Side-chain swaps in a minibinder against a flavodoxin-like domain-containing protein

The target is a flavodoxin-like domain-containing protein: MKTLVTYMSQTGNTKKIAEAIYEEITGEKDIKDIKDVSNFEGYDLVFVGFPVQQFNIPENVSEVVKENVAGKNIAFFMTHAVPEGTEAIHSWTGSCKDIAATGNYLGTFDCQGELAQPLIDRLLESDDPQMREFAQMGPSTKGQPDESRVQKAREFAKEIQAKVQ

Our first parent sequence is a 67-residue minibinder: GPEERRRLEEIAEAAVAKAMRLGREKGVPVDEERLREYYRKAIDLGLDEELLREFIDPLFQLIFANH

Predicted structure:
Amino acid sequence: MKTLVTYMSQTGNTKKIAEAIYEEITGEKDIKDIKDVSNFEGYDLVFVGFPVQQFNIPENVSEVVKENVAGKNIAFFMTHAVPEGTEAIHSWTGSCKDIAATGNYLGTFDCQGELAQPLIDRLLESDDPQMREFAQMGPSTKGQPDESRVQKAREFAKEIQAKVQ
Amino acid sequence: GPEERRRLEEIAEAAVAKAMRLGREKGVPVDEERLREYYRKAIDLGLDEELLREFIDPLFQLIFANH
């Protein structure tokens, strides 16, 4: 059994979860930024992580998965801005299952991530109350993904790995 | 500069277009003019391309969260 943990991350939220999953996996394993992944050859289990962009899986992530998932065990993890249980999460999870149609889809983990601090800092400096409100009322995101969510990601990794062993 | 601003405006217009398309598909009314104004304010605030995208994506998710 050899496992790949691969991810797309721009602000570090998804990378944090990827690292927790990677640490929890036993046996031979690699962790790679998705831009360093050309195929899934040599892996029996693949975790694919991404931030939700434009209300879906980023196109570059989707393309890598569709081209390479055939015959592989695959699980996803995603970071987003919405509260747990929000209906959109089910839509994005459905998209993960769809792009993994030729493989063995095992599950999707999701959690909220923090807004980038430079964005928050700039929004708080605005004269416009809507911008300040966004920074204050946007996802209550400071410190996300927190230790509780990281621990849930570790539990997810164990659950998924058990399914293929 | 003027080239950077044009690029940011193109990103914002693409985001508005996608929100209108998604709103039509999900049956959610989206106020195109208000959304365009909101992105223009973000550009006027001085966000670069990376930060503008980081502003757009959560807003998009929250607008359509339960649709």

All structures and binding effects here are computed estimates that still need testing by experiment.

1. We begin with L45→N/A65→L. Binder L45, in helix 2, lies against target L123, S126 and M131 and makes a backbone hydrogen bond to R122. Binder A65, in helix 3, bonds backbone to backbone with target A88. In our computational screen, the pair is predicted to weaken binding greatly. No reliable bound arrangement emerges. Placing a polar amide against hydrophobic residues may be costly, but either swap could be responsible.

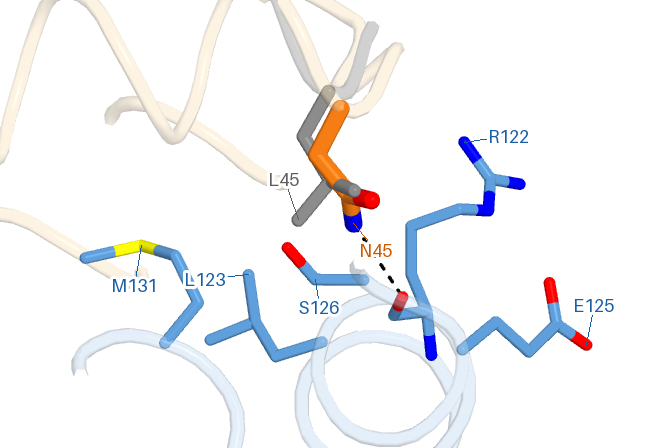
L45→N near target R122, L123, E125, S126 and M131, with the old side chain gray, the new one orange and target residues blue. Here and below, any dashes link polar atoms that lie close in one sampled model; the description keeps to bonds found in a majority of the models.

2. Next is F55→V, in helix 3, where the binder's phenylalanine meets target L119, L123, M131 and F134. The predicted binding outlook is negative. Valine keeps L119 and F134 but seems too short to span the whole hydrophobic patch. Binder N66 also loses its hydrogen bond to the backbone of target E87.

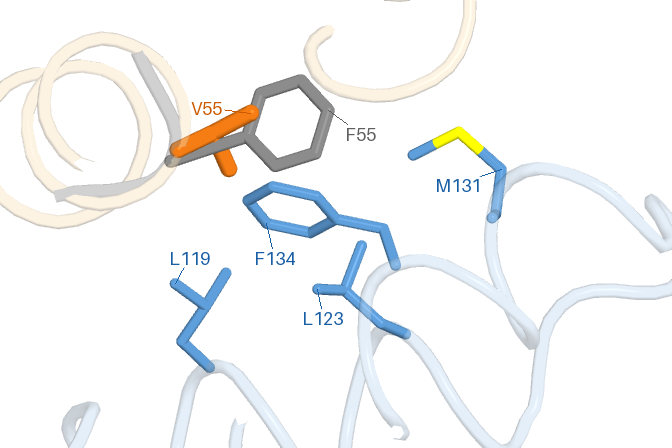
F55→V among target L119, L123, M131 and F134.

3. R34→F/K41→Q removes two positive charges from helix 2. Binder R34 only grazes target Q130, while binder K41 forms a salt bridge with target D128. This variant is predicted to bind far less strongly than the parent sequence. Its placement is uncertain; losing the salt bridge is a plausible cause, though neither swap is tested alone.

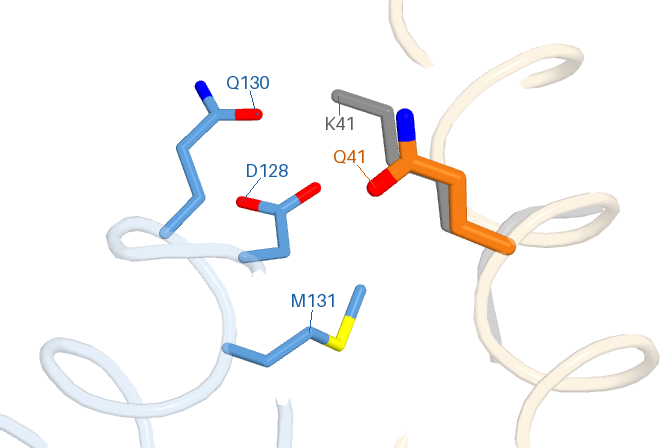
K41→Q, overlaid on the parent pose, with target D128, Q130 and M131.

4. K26→F replaces a helix 1 lysine that rests on the target's own F55. The computed outcome is a less stable complex. The new ring touches that same target residue, so the contacts do not explain the loss.

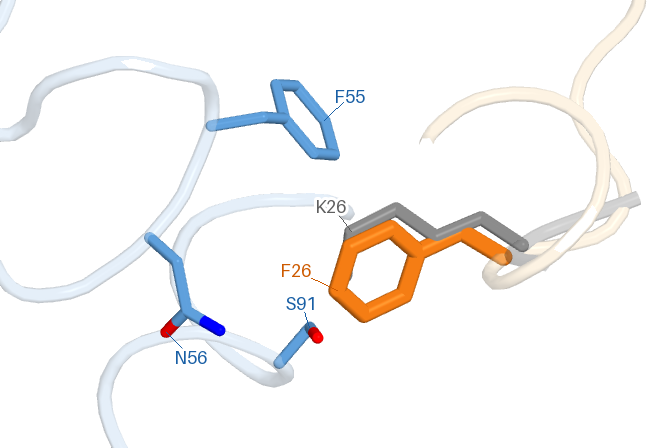
K26→F near target F55, N56 and S91, with the parent overlaid on the variant's pose.

5. L51→Y/E54→R changes helix 3, where binder L51 touches target P118 and L119, and binder E54 touches target T11. The model returns severely impaired binding. It offers no trustworthy complex to inspect. A bulkier ring at 51, a reversed charge at 54, or both may be poorly accommodated.

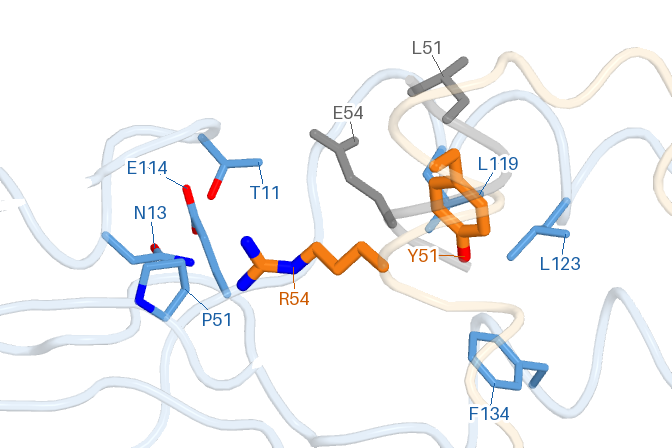
L51→Y/E54→R, overlaid on the parent pose, with target T11, N13, P51, E114, L119, L123 and F134.

6. L45→M/D57→N revisits the leucine beside target R122, L123, S126 and M131. Binder D57, in helix 3, touches target Q53 and hydrogen-bonds to the backbone of Q54. Predicted binding after these swaps is weaker. Asparagine preserves the aspartate's contacts, and methionine trades packing against target S126 for R122. Farther along, binder Q61 lets go of target V52 and binder A65 loses its bond to target A88. Those losses may outweigh fresh contacts with target V82 and F134, but we cannot assign them to one swap.

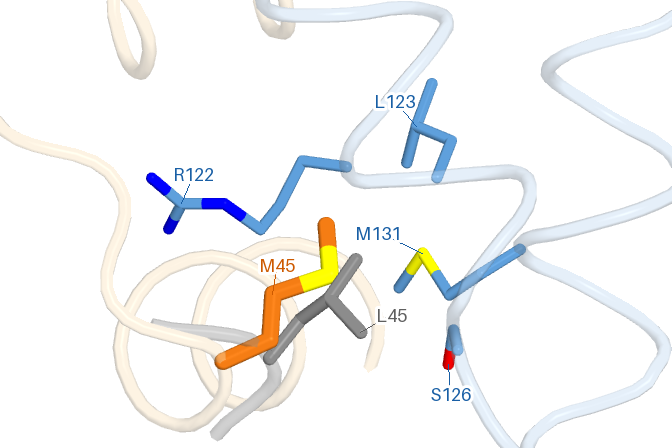
L45→M beside target R122, L123, S126 and M131.

7. L47→V/D57→F shortens a loop leucine lying against target L119 and R122, and replaces the aspartate that engages target Q53 and Q54. Our screen predicts much weaker binding. The variant has no dependable docked position. Phenylalanine cannot make aspartate's side-chain hydrogen bonds and valine has less reach than leucine, so either might contribute.

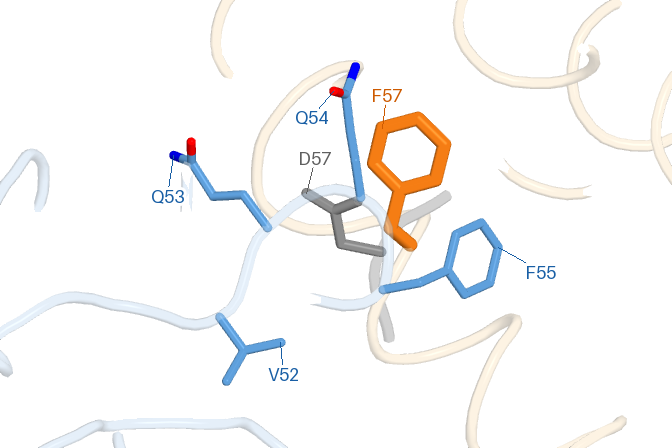
D57→F beside target V52, Q53, Q54 and F55.

8. Now consider R53→Q/Q61→V, in helix 3. Binder R53 just brushes target Q54. Binder Q61 hydrogen-bonds to the target backbone at V52 and A81 and sits against V52, H80 and W92. The predicted outlook is neutral, and we keep the parent sequence. The new glutamine touches target Q53 and bonds to Q54, while the valine meets target F55 and V82. The binder shifts as a whole, so gains may be offsetting losses.

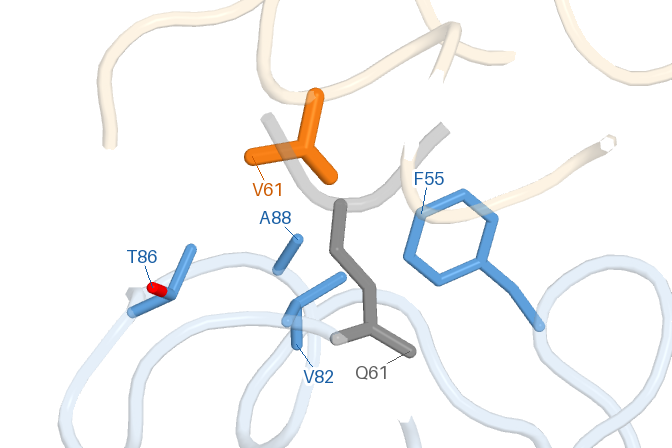
Q61→V near target F55, V82, T86 and A88, with the parent overlaid on the variant's pose.

9. K18→R alters a helix 1 lysine that leans on target Q54 and hydrogen-bonds to its side chain and backbone. The variant is expected to bind about as strongly as the parent sequence, which stays in place. Arginine retains the packing without the hydrogen bonds, suggesting that these bonds add little.

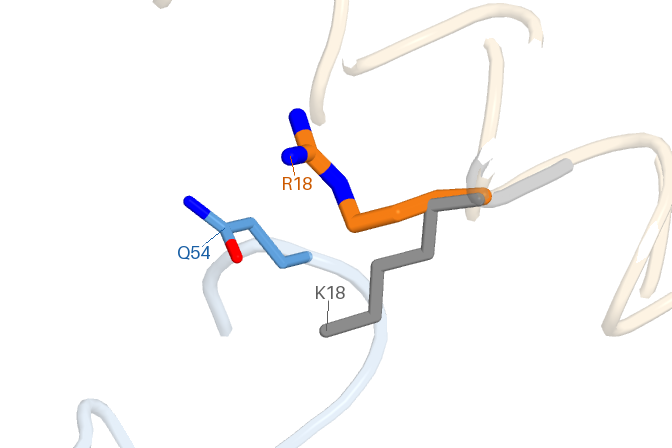
K18→R next to target Q54.

10. F55→M returns to the binder ring that covers target L119, L123, M131 and F134. The modelled outcome is a destabilized complex. Like valine, methionine holds only L119 and F134, and binder A65 and N66 lose hydrogen bonds to the target backbone. Hydrophobicity alone appears insufficient; the breadth of the ring probably matters.

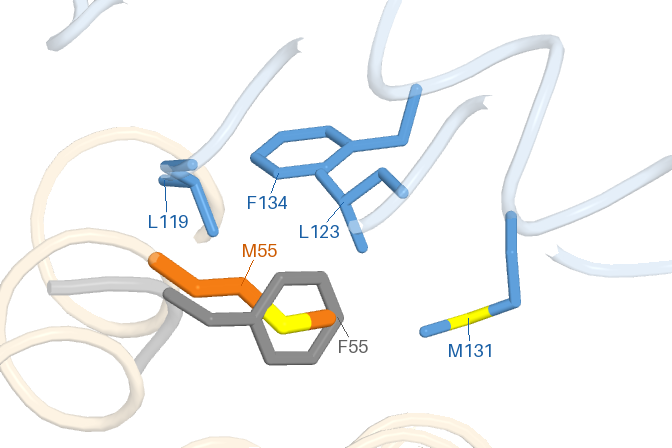
F55→M among target L119, L123, M131 and F134.

11. K18→R/F55→S changes both the lysine on target Q54 and the ring on that same hydrophobic patch. The calculation gives greatly impaired binding, with no convincing bound structure. Because K18→R alone is neutral, suspicion falls on serine, which is small and polar and would probably cover even less of the patch than valine or methionine.

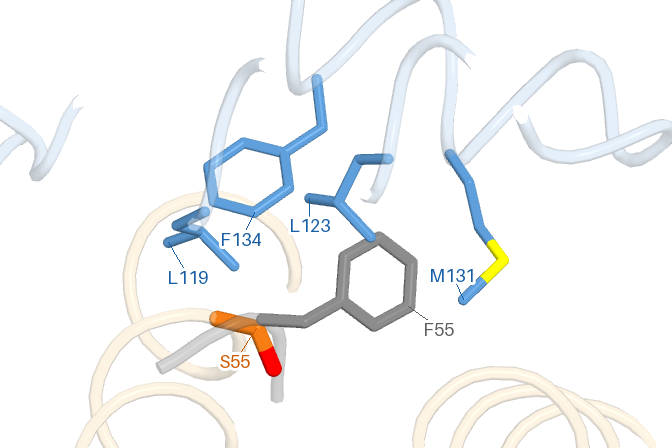
F55→S among target L119, L123, M131 and F134.

12. L45→F changes only the leucine that meets target R122, L123, S126 and M131. Computed binding after this swap is much weaker. We have no reliable contacts to read, but a rigid ring may fit poorly here. The variants carrying asparagine or methionine also lose ground, consistent with a preference for leucine's shape.

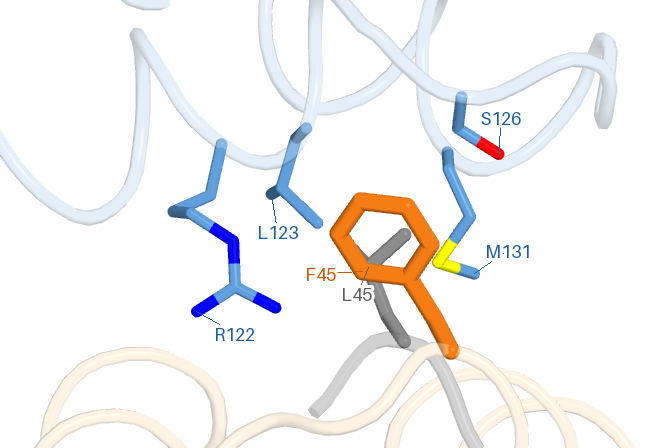
L45→F beside target R122, L123, S126 and M131.

13. L47→M/E54→L swaps the loop leucine on target L119 and R122 and the glutamate on target T11. In our screen, the pair is predicted to strengthen binding, and this variant becomes the parent sequence. Methionine additionally reaches target L123, and the new leucine adds target Q10. Other contacts rearrange: binder P58 gains target F134, for example, while binder Q61 loses target H80. Broader nonpolar packing may explain the gain, though we cannot divide the credit.

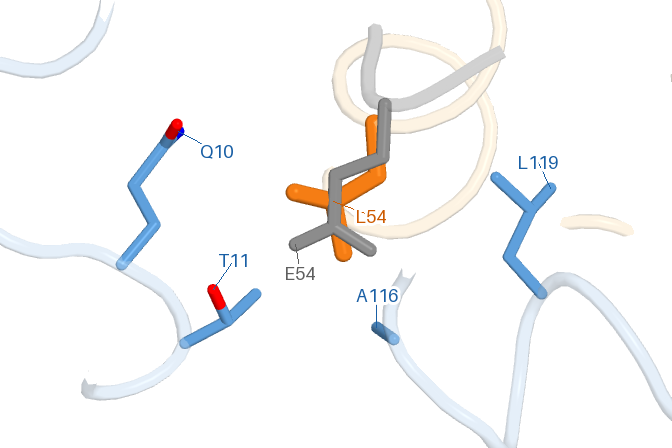
E54→L near target Q10, T11, A116 and L119.

14. Q61→E puts a charge on a side chain that now touches target V52 and W92 and hydrogen-bonds to the backbone of A81. The predicted outlook is positive, so we carry the swap forward. Glutamate keeps the A81 bond and the W92 contact, and exchanges target V52 for V82. A carboxylate accepts hydrogen bonds well from backbone amides, which may suit this target loop.

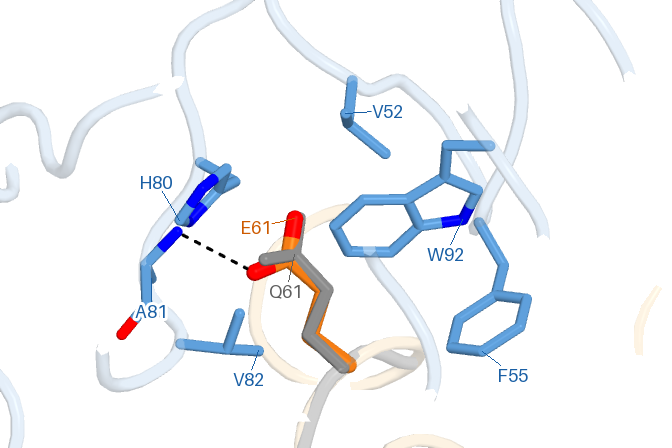
Q61→E with target V52, F55, H80, A81, V82 and W92.

15. L51→D replaces the leucine now nestled against target P118, L119 and R122. This variant is predicted to bind far less strongly than the parent sequence, and it cannot be placed with confidence. Despite the nearby arginine, a short charged group probably cannot replace nonpolar packing. The earlier tyrosine variant also fits a preference for an aliphatic side chain.

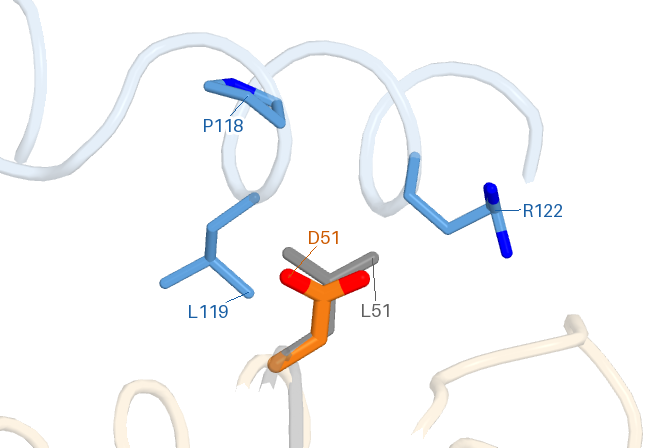
L51→D, overlaid on the parent pose, with target P118, L119 and R122.

16. P58→W exchanges a helix 3 proline that contacts target L115 and F134. The model reports improved binding, and the swap joins the parent sequence. Tryptophan lies against target A81, L115, M137 and G138 and hydrogen-bonds to the backbone of F134. Its indole likely fills space that proline leaves open while supplying a hydrogen-bond donor. Removing proline may also steady the helix.

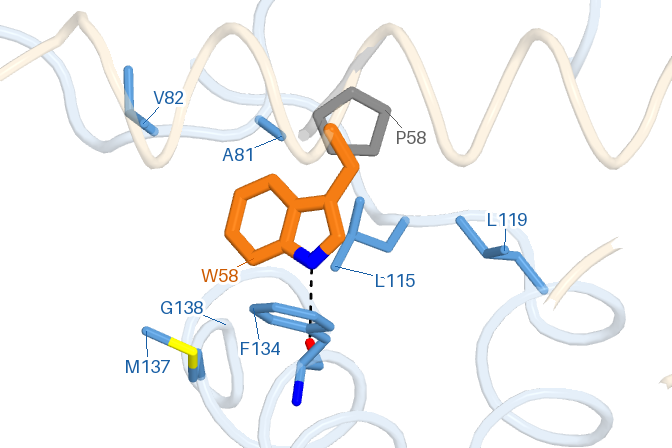
P58→W with target A81, V82, L115, L119, F134, M137 and G138.

17. Y38→F removes the hydroxyl from a helix 2 ring resting on target Q130, M131 and F134. Predicted binding afterward is about the same, so the parent sequence keeps tyrosine. Phenylalanine touches the same residues, suggesting that the ring does most of the work.

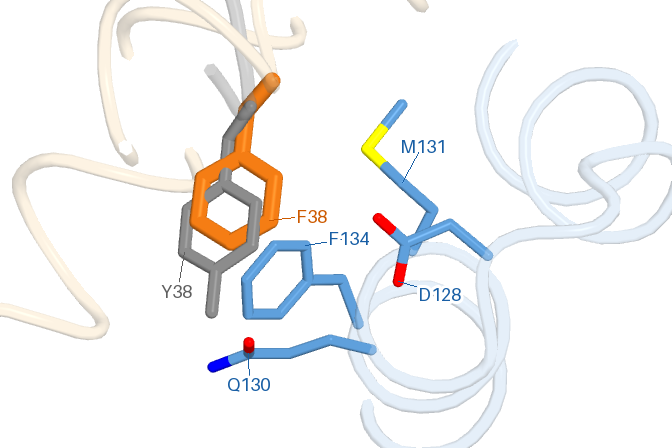
Y38→F near target D128, Q130, M131 and F134.

The best design overall carries L47→M/E54→L/P58→W/Q61→E, has a confidently modelled interface, and is predicted to bind far better than the starting minibinder: GPEERRRLEEIAEAAVAKAMRLGREKGVPVDEERLREYYRKAIDLGMDEELLRLFIDWLFELIFANH

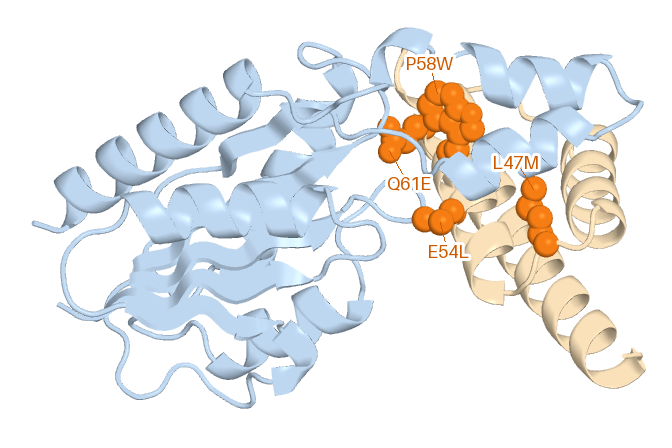
The whole final complex, with the target pale blue, the binder pale orange and the side chains that differ from the start as orange spheres.

So what does this target want? The predictions favor close hydrophobic coverage of target L119, L123, M131 and F134 and their surroundings. On the binder, that means phenylalanine at 55, leucines at 45 and 51, and an aromatic ring at 38. Methionine at 47 and leucine at 54 are favored as a pair, and tryptophan at 58 extends the coverage toward target M137.

Around this core, the predictions favor glutamate at binder 61, which in the final model bonds to the backbone of target A81 and V82. Binder K41, paired with target D128, and binder D57, bonded to target Q54, look worth keeping, although that evidence comes from double swaps. Binder position 18 accepts lysine or arginine. The computed results argue against smaller or polar side chains at binder 55, aspartate at 51, and phenylalanine at 26 or 45: added bulk seems to help only where its shape matches the target.